# Interface changes in a minibinder against an Acetobacteraceae N-acetyltransferase

The target is an N-acetyltransferase from Acetobacteraceae, and the sequence used may be one domain of the protein. The site spans several β-strands and nearby loops, where nonpolar side chains lie among polar and charged ones. A 78-residue helical minibinder meets it mainly through helix 1, with support from helix 2.

Target sequence: MTDYCVREISLEDCLPIRQKVLWPSLGIDECRVAHDEDGSHYGVYISERIVGSASVFKVENDFFQIRKFAILPEMQGRGAGSFLLMHILQQIKDISSLRVVLDARLTAIGFYEKHGFMKQGSVFSKKSQKYIRMHKMS

Starting binder: GVSPEEVRRQLALYAFDFEQEVDDRRADTPEELGEVKEDILARFMELARGNPELEAAYPELERKIAKQIRDILAARAQ

The predicted pose of the binder on its target:
Amino acid sequence: MTDYCVREISLEDCLPIRQKVLWPSLGIDECRVAHDEDGSHYGVYISERIVGSASVFKVENDFFQIRKFAILPEMQGRGAGSFLLMHILQQIKDISSLRVVLDARLTAIGFYEKHGFMKQGSVFSKKSQKYIRMHKMS
Amino acid sequence: GVSPEEVRRQLALYAFDFEQEVDDRRADTPEELGEVKEDILARFMELARGNPELEAAYPELERKIAKQIRDILAARAQ
């Protein structure tokens, strides 16, 4: 069995994953987003090698958003995403009974539904990619 | 019905979405910021359809995002 470990990480540690998975044409420092300095960032590891990351932002006291959820392509479909997501959801649940939202690519809807997320609203586009908002009540 | 607390949460979320999408799209000019604004407002109205409490909040969201645009442009001028 693959032994994954999830850790809270620095912004600096998550930027290379964002760059490689989400924005390969940008420089690493160009992969920053609004509110990064106030966000909580998480990495999933095999041994000591980071293989994915995600960022959690507080929208309001009782409302969190997960963004930039990214797993290295060679590690997709091997459970790393589930370990990362389950850890994040547990951390949010420990804080309070909150609502968590994210915008899922259409190809990832099934993955998030397996973890208790439900679709909300209509499909929309960002830069020619289609998304749907998904939410989970804690 | 939709509680006042839920209305407030949705307003905060869509204002937050505006800031994030400005970064994601690298919107720079007043025209590009306006395009992001219109997209966010359209998504909010679709969510709000059939919910009078949310529909009534549309003007507040518009004003909030318009202020965000003014603040961005002012900060970039410095």
């Amino acid at each position: 069995m693959t032994d994954y470990c999830v850790r809270e990480i620095s912004l600096e540690d998550c930027l290379p994953i964002r760059q490689k998975v989400l924005w390969p044409s940008l420089g690493i420092d160009e992969c920053r987003v609004a509110h990064d300095e106030d966000g909580s960032h998480y990495g999933v590891y095999i041994s000591e090698r980071i293989v994915g990351s995600a960022s959690v932002f507080k929208v309001e006291n009782d409302f969190f958003q997960i963004r930039k959820f990214a797993i290295l392509p060679e590690m997709q479909g091997r459970g790393a995403g589930s370990f990362l997501l389950m850890h994040i959801l547990q951390q949010i649940k420990d804080i309070s009974s909150l609502r968590v939202v994210l915008d899922a690519r259409l190809t990832a809807i099934g993955f998030y539904e397996k973890h208790g997320f439900m679709k909300q609203g209509s499909v929309f586009s960002k830069k020619s990619q289609k998304y749907i908002r998904m939410h989970k009540m804690s | 019905g939709v509680s006042p607390e839920e209305v407030r949460r949705q307003l905060a979320l869509y204002a937050f979405d505006f800031e994030q999408e400005v970064d994601d799209r690298r919107a720079d000019t007043p025209e590009e910021l306006g395009e992001v604004k219109e997209d966010i407002l359209a998504r909010f109205m679709e969510l709000a359809r059939g919910n009078p409490e949310l529909e009534a909040a549309y003007p507040e969201l518009e004003r909030k995002i318009a202020k965000q645009i003014r603040d961005i442009l002012a900060a970039r001028a410095q």

All structures and binding effects here are computed rather than measured, and experiments could disagree. Each round modifies the working design, the best so far, and is compared with it.

## Round 1: Leu47Met

Leu47Met, in binder helix 2, leaves predicted binding essentially unchanged and is not kept. Leucine rests against target Gln120, whereas the more flexible methionine has no consistent partner, suggesting that this contact contributes little.

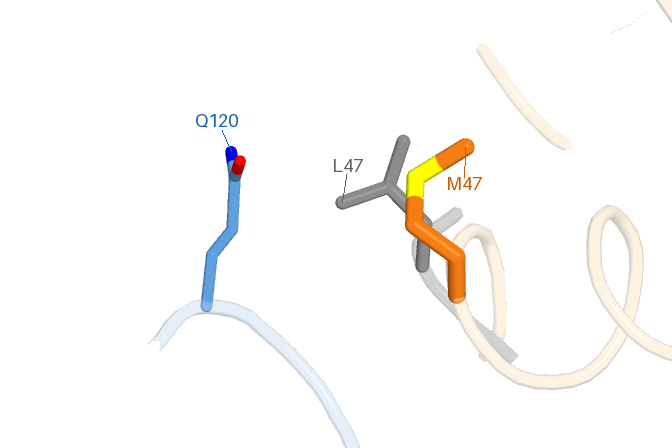
Leu47Met beside target Gln120, with the old side chain in gray, the new one in orange and the target in blue. Throughout, dashed lines are the polar contacts of just the one model drawn; the text follows the consensus of the predictions, so the two can differ.

## Round 2: Arg43Gln

Arg43Gln, in helix 2, is predicted to weaken binding and is discarded. Both side chains lie against target Phe124, but glutamine lacks the positive charge that can attract an aromatic ring, which may explain the loss. A new salt bridge from binder Glu21 to target Lys126 does not compensate.

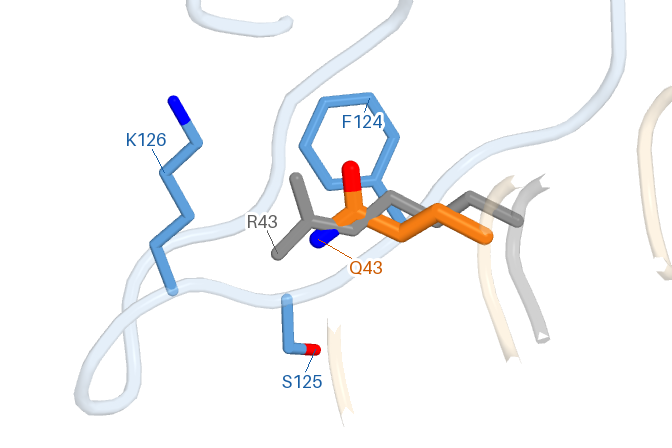
Arg43Gln with target Phe124, Ser125 and Lys126.

## Round 3: Leu13Lys/Glu19Ile

The helix 1 pair Leu13Lys/Glu19Ile is strongly disfavored by the calculation and is dropped. In the working design, Leu13 nestles among target Val59, Phe63, Val101 and Arg133, while binder Glu19 hydrogen-bonds to target His35. The variant cannot be placed reliably. Lysine would bring a positive charge into a largely nonpolar patch beside an arginine, and the isoleucine side chain cannot hydrogen-bond, so either change could be responsible.

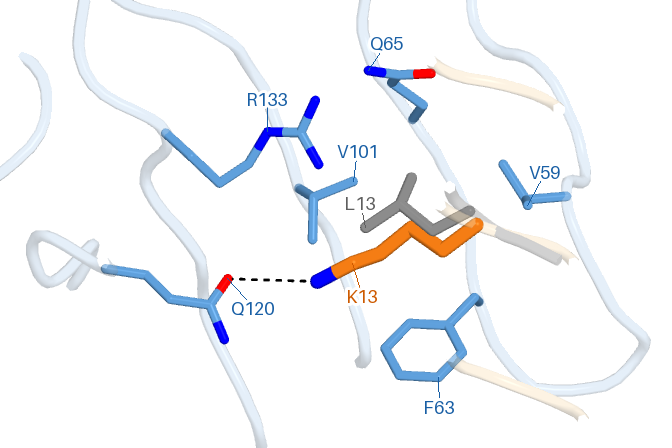
Leu13Lys with target Val59, Phe63, Val101 and Arg133.

## Round 4: Tyr14Phe

Predicted binding is about the same with Tyr14Phe, so tyrosine stays. Either ring at this helix 1 position only grazes target Arg133, and the hydroxyl appears to add little to the interface.

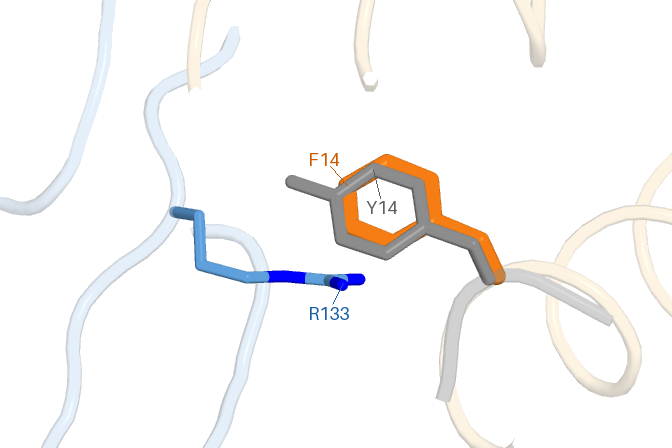
Tyr14Phe beside target Arg133.

## Round 5: Arg43Asp

Arg43Asp is predicted to weaken binding greatly and is not retained. The arginine lies against target Phe124, while the variant has no dependable modelled arrangement. A short, negative side chain is plausibly a poor partner for the electron-rich face of that ring.

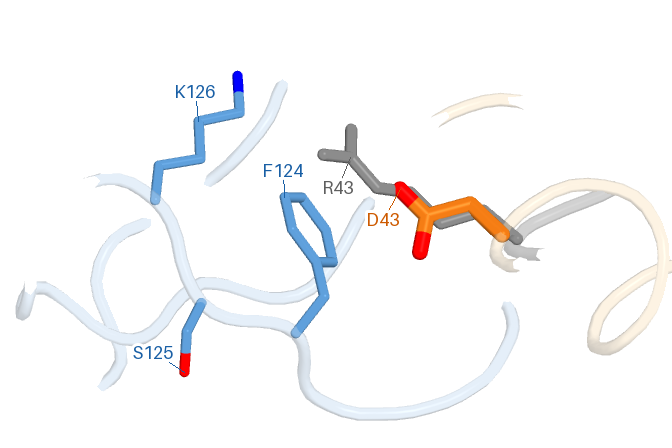
Arg43Asp with target Phe124, Ser125 and Lys126.

## Round 6: Arg43Ile

Arg43Ile underperforms the working design in silico and is set aside. Isoleucine preserves the contact with target Phe124, and binder Arg26 gains a salt bridge to target Glu30. Nonpolar contact with the ring therefore seems insufficient to replace arginine.

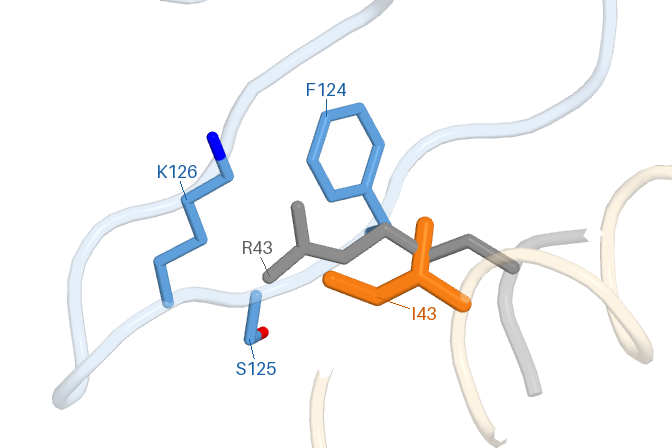
Arg43Ile with target Phe124, Ser125 and Lys126.

## Round 7: Arg8Lys

Arg8Lys, in helix 1, has no appreciable effect on predicted binding and is not adopted. Both residues are positive and only brush target Glu60, consistent with a conservative change at the edge of the site.

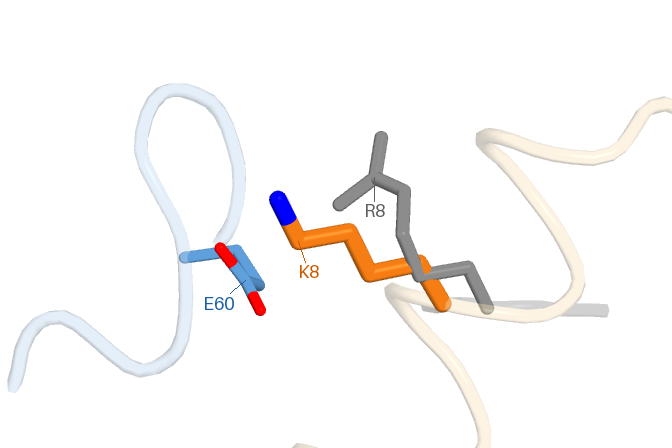
Arg8Lys beside target Glu60.

## Round 8: Tyr14Arg/Glu19Asp

With Tyr14Arg/Glu19Asp, predicted binding is sharply reduced, and the pair is rejected. Beforehand, binder Tyr14 skims target Arg133 and binder Glu19 hydrogen-bonds to target His35; afterwards, the binder's placement is uncertain. The new arginine might repel target Arg133, and aspartate has less reach than glutamate, but this round cannot separate the two effects.

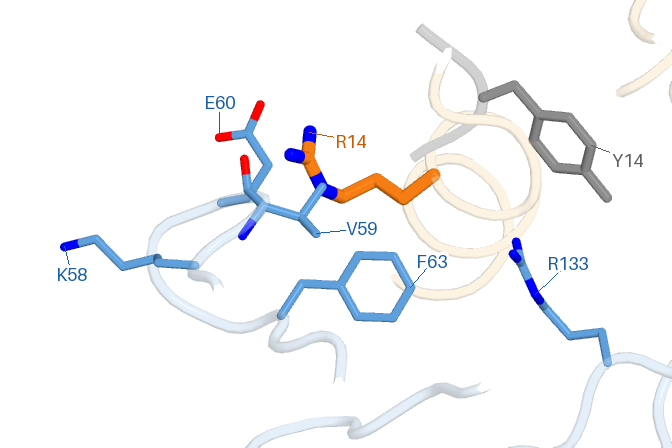
Tyr14Arg, overlaid on the earlier design's pose, with target Val59, Glu60, Phe63 and Arg133.

## Round 9: Arg43Leu

The Arg43Leu variant is predicted to bind more weakly, so arginine remains. Leucine still touches target Phe124, and binder Glu21 gains a salt bridge to target Lys126. Glutamine, isoleucine and leucine all reach the ring yet fall short, suggesting that arginine's charge or flat guanidinium group matters.

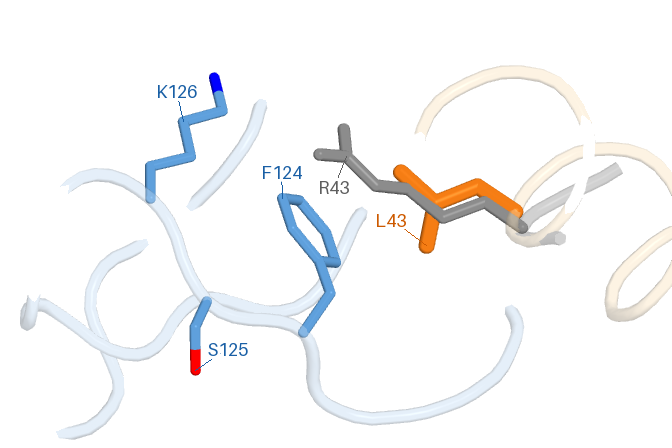
Arg43Leu with target Phe124, Ser125 and Lys126.

## Round 10: Asp17Gln/Asp24Trp

Asp17Gln/Asp24Trp, in helix 1, underperforms by a wide margin in silico and is discarded. Binder Asp17 hydrogen-bonds to target Gln65 and pairs with target Arg133, although it sits near the like-charged target Asp103. Binder Asp24 forms salt bridges with target Arg67 and Lys68. The variant yields no reliable complex. Lost charge pairing or the bulk of tryptophan could explain this, and neither change can be singled out.

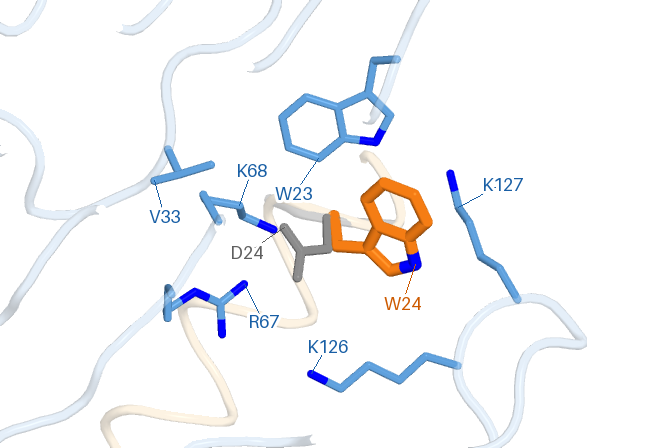
Asp24Trp, overlaid on the earlier design's pose, with target Trp23, Arg67, Lys68 and Lys126.

## Round 11: Glu19Tyr

Glu19Tyr is neither favored nor disfavored by the calculation and is not carried forward. Tyrosine gives up the hydrogen bond to target His35 and instead lies against target Ala34 and His35. The added packing may roughly offset the lost polar interaction.

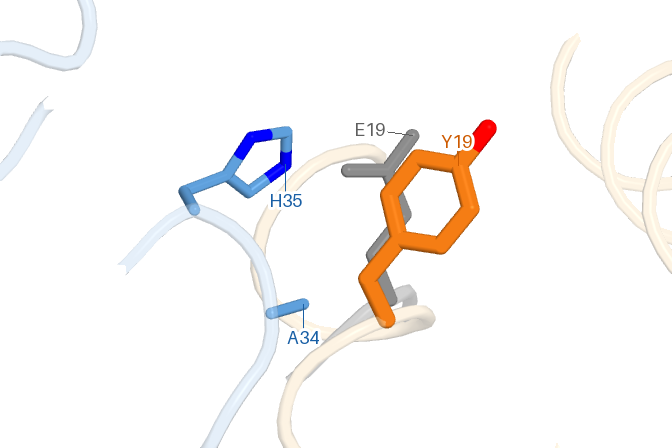
Glu19Tyr with target Ala34 and His35.

## Round 12: Glu19Asp

Glu19Asp alone is predicted to strengthen binding and enters the working design. Aspartate keeps the hydrogen bond to target His35, and binder Gln20 gains contact with target Val33. The shorter side chain may make the same bond with less loss of flexibility. This points to Tyr14Arg, alone or in combination, as the liability in round 8.

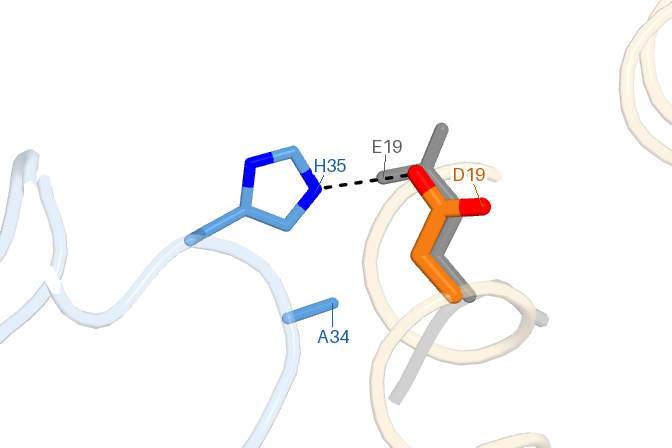
Glu19Asp with target Ala34 and His35.

## Round 13: Gln20Asn

Predicted binding is improved by Gln20Asn, in helix 1, and the change is kept. Glutamine lies against target Val33 and Arg67 and hydrogen-bonds to the backbone of target Ala34. Asparagine stays against target Arg67 and hydrogen-bonds to it and to target Gln65, so the shorter amide seems better matched to these strand residues. Binder Asp24 also gains contact with target Lys126.

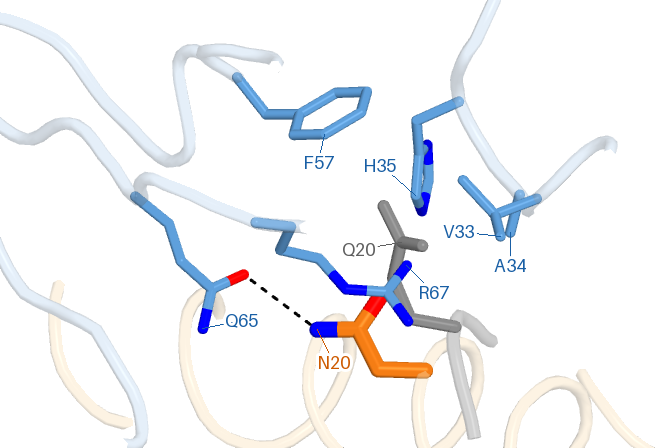
Gln20Asn with target Val33, Ala34, Gln65 and Arg67.

## Round 14: Glu21Asp/Glu55Leu

Glu21Asp/Glu55Leu outperforms the working design in silico, and both changes are carried forward. In helix 1, Asp21 retains the glutamate's contact with target Lys126 and adds a salt bridge to it, while binder Arg25 also comes to rest on that lysine. Binder position 55, in helix 3, has no persistent target contact as either residue. The salt bridge is a plausible cause, but an effect of leucine on the binder's fold cannot be excluded.

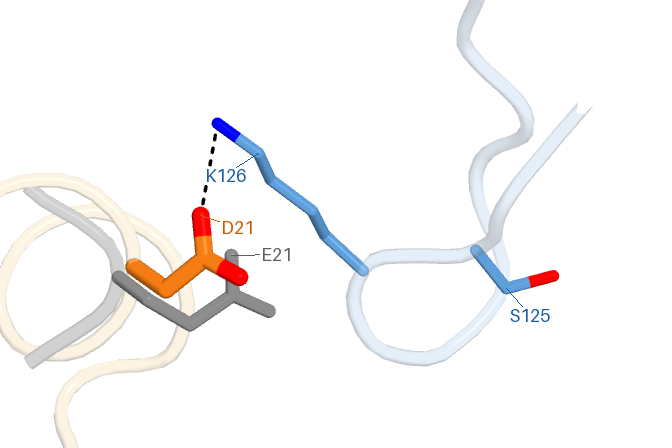
Glu21Asp with target Ser125 and Lys126.

## Round 15: Glu6Leu/Leu13Val

Glu6Leu/Leu13Val is predicted to weaken binding and is dropped. Early in helix 1, Leu6 loses the glutamate's salt bridge to target Arg99. The smaller Val13 keeps contact with target Phe63 but no longer reaches target Val59, Val101 or Arg133. Either loss could account for the result, which a new contact between binder Phe16 and target Phe57 does not prevent.

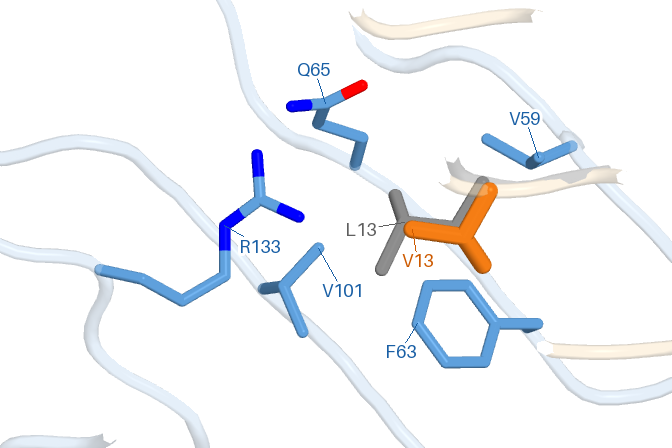
Leu13Val with target Val59, Phe63, Val101 and Arg133.

## Round 16: Gln10Thr/Leu47Asp

The calculation disfavors Gln10Thr/Leu47Asp, and neither change is kept. Binder position 10, in helix 1, has no stable target contact before or after, and position 47 moves from grazing target Gln120 to grazing target Gly121 and Ser122. Elsewhere, binder Glu46 loses its hydrogen bond to target Ser122, and binder Arg9 and Arg25 lose contact with target Arg99 and Lys126, respectively. Binder Arg8 gains a salt bridge to target Glu60. The penalty may be indirect and cannot be assigned to either change.

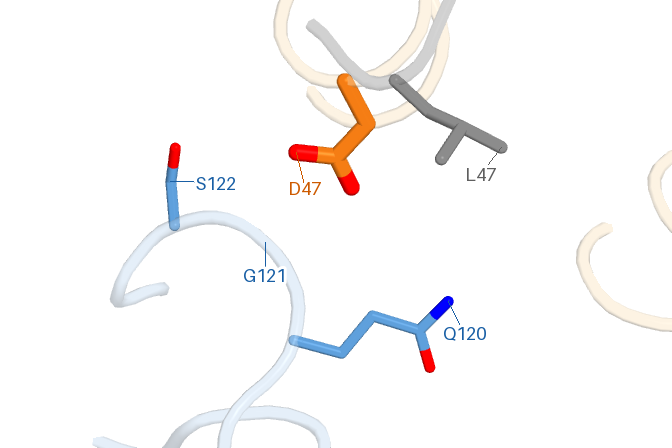
Leu47Asp with target Gln120, Gly121 and Ser122.

## Round 17: Leu13Ala

Leu13Ala reduces predicted binding, so leucine stays. Alanine reaches only target Phe63, giving up target Val59, Val101 and Arg133. Binder Phe16 gains contact with target Phe57, while binder Arg9 loses its packing against target Arg99. This isolated change supports the inference that the patch needs a nonpolar side chain large enough to fill it.

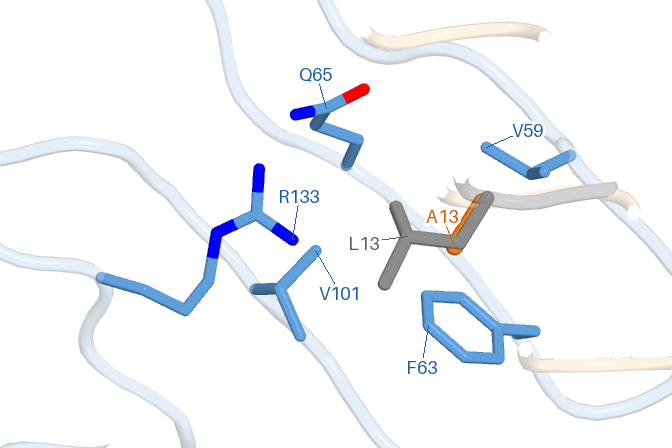
Leu13Ala with target Val59, Phe63, Val101 and Arg133.

## Round 18: Asp17Ser

The Asp17Ser variant is predicted to bind more tightly and becomes the working design. Serine replaces the salt bridge to target Arg133 with a hydrogen bond and loses the bond to target Gln65, but it also removes a negative charge near target Asp103. Relief of that repulsion may outweigh both these losses and the new proximity of binder Arg43 to the like-charged target Arg133.

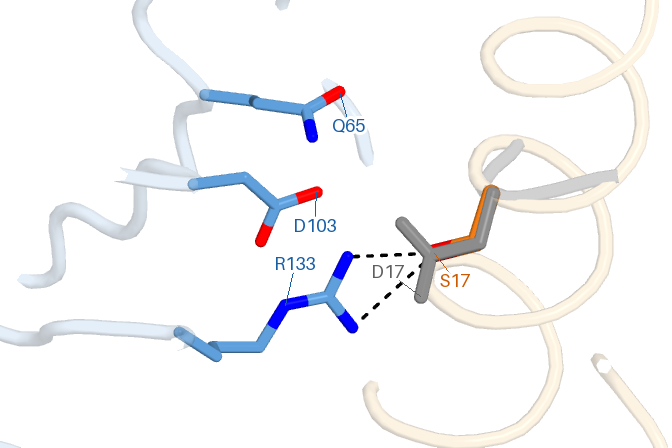
Asp17Ser with target Gln65, Asp103 and Arg133.

## Round 19: Glu6Ile/Asn20Phe

Glu6Ile/Asn20Phe is predicted to weaken binding severely and is rejected. Binder Ile6 loses the salt bridge to target Arg99. Binder Phe20 contacts target His35, Phe57, Gln65 and Arg67 and makes a backbone hydrogen bond to that arginine, but its ring cannot reproduce asparagine's side-chain bonds. Binder Arg9 and Ala12 lose contact with target Glu60 and Val59, respectively, and binder Asp21 approaches the like-charged target Asp103. The helix may have shifted, although the share of each change is unknown.

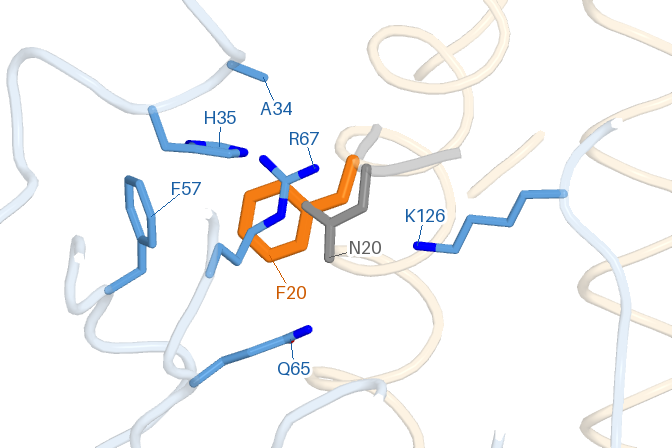
Asn20Phe with target His35, Phe57, Gln65 and Arg67.

## Final design: Asp17Ser/Glu19Asp/Gln20Asn/Glu21Asp/Glu55Leu

The best design overall is the one from round 18. It is predicted to bind far more tightly than the starting binder, and its interface is modelled with confidence.

Final binder: GVSPEEVRRQLALYAFSFDNDVDDRRADTPEELGEVKEDILARFMELARGNPELLAAYPELERKIAKQIRDILAARAQ

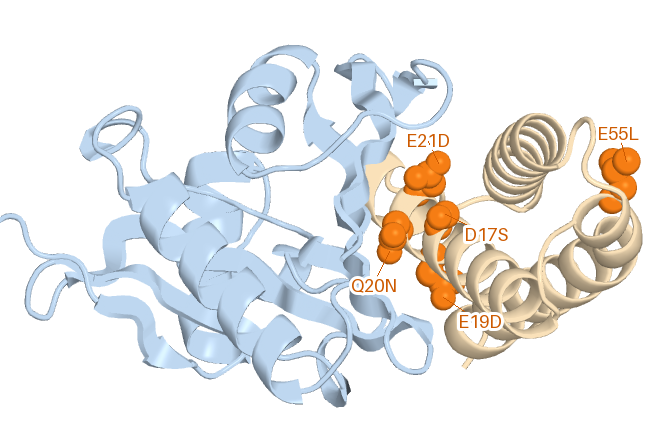
The final complex, with the target in pale blue, the binder in pale orange and side chains that differ from the start as orange spheres.

## What the target favors in a binder

The predictions favor a helix 1 that pairs a nonpolar anchor with short polar side chains. Binder Leu13 covers target Phe63, Val101 and Arg133, flanked by binder Ala12 and Phe16, both untested, against target Val59. Further along, a small neutral residue at binder position 17 hydrogen-bonds to target Arg133, aspartate at 19 to target His35, and asparagine at 20 to target Gln65 and Arg67. Binder aspartates at 21, 23 and 24 complement the basic cluster of target Arg67, Lys68 and Lys126, and binder Glu6 pairs with target Arg99, though none of these acids is tested alone. On helix 2, arginine is preferred at 43 against target Phe124, and binder Glu46 hydrogen-bonds to target Ser122.

The tested conservative changes at binder positions 8, 14 and 47 make little computed difference. The predictions argue against shrinking Leu13 or replacing Arg43 with a neutral or acidic residue. On the less certain evidence of paired changes, they also discourage positive charge at 13 or 14, large aromatic residues at 20 or 24, an acid at 47 and loss of the acid at 6.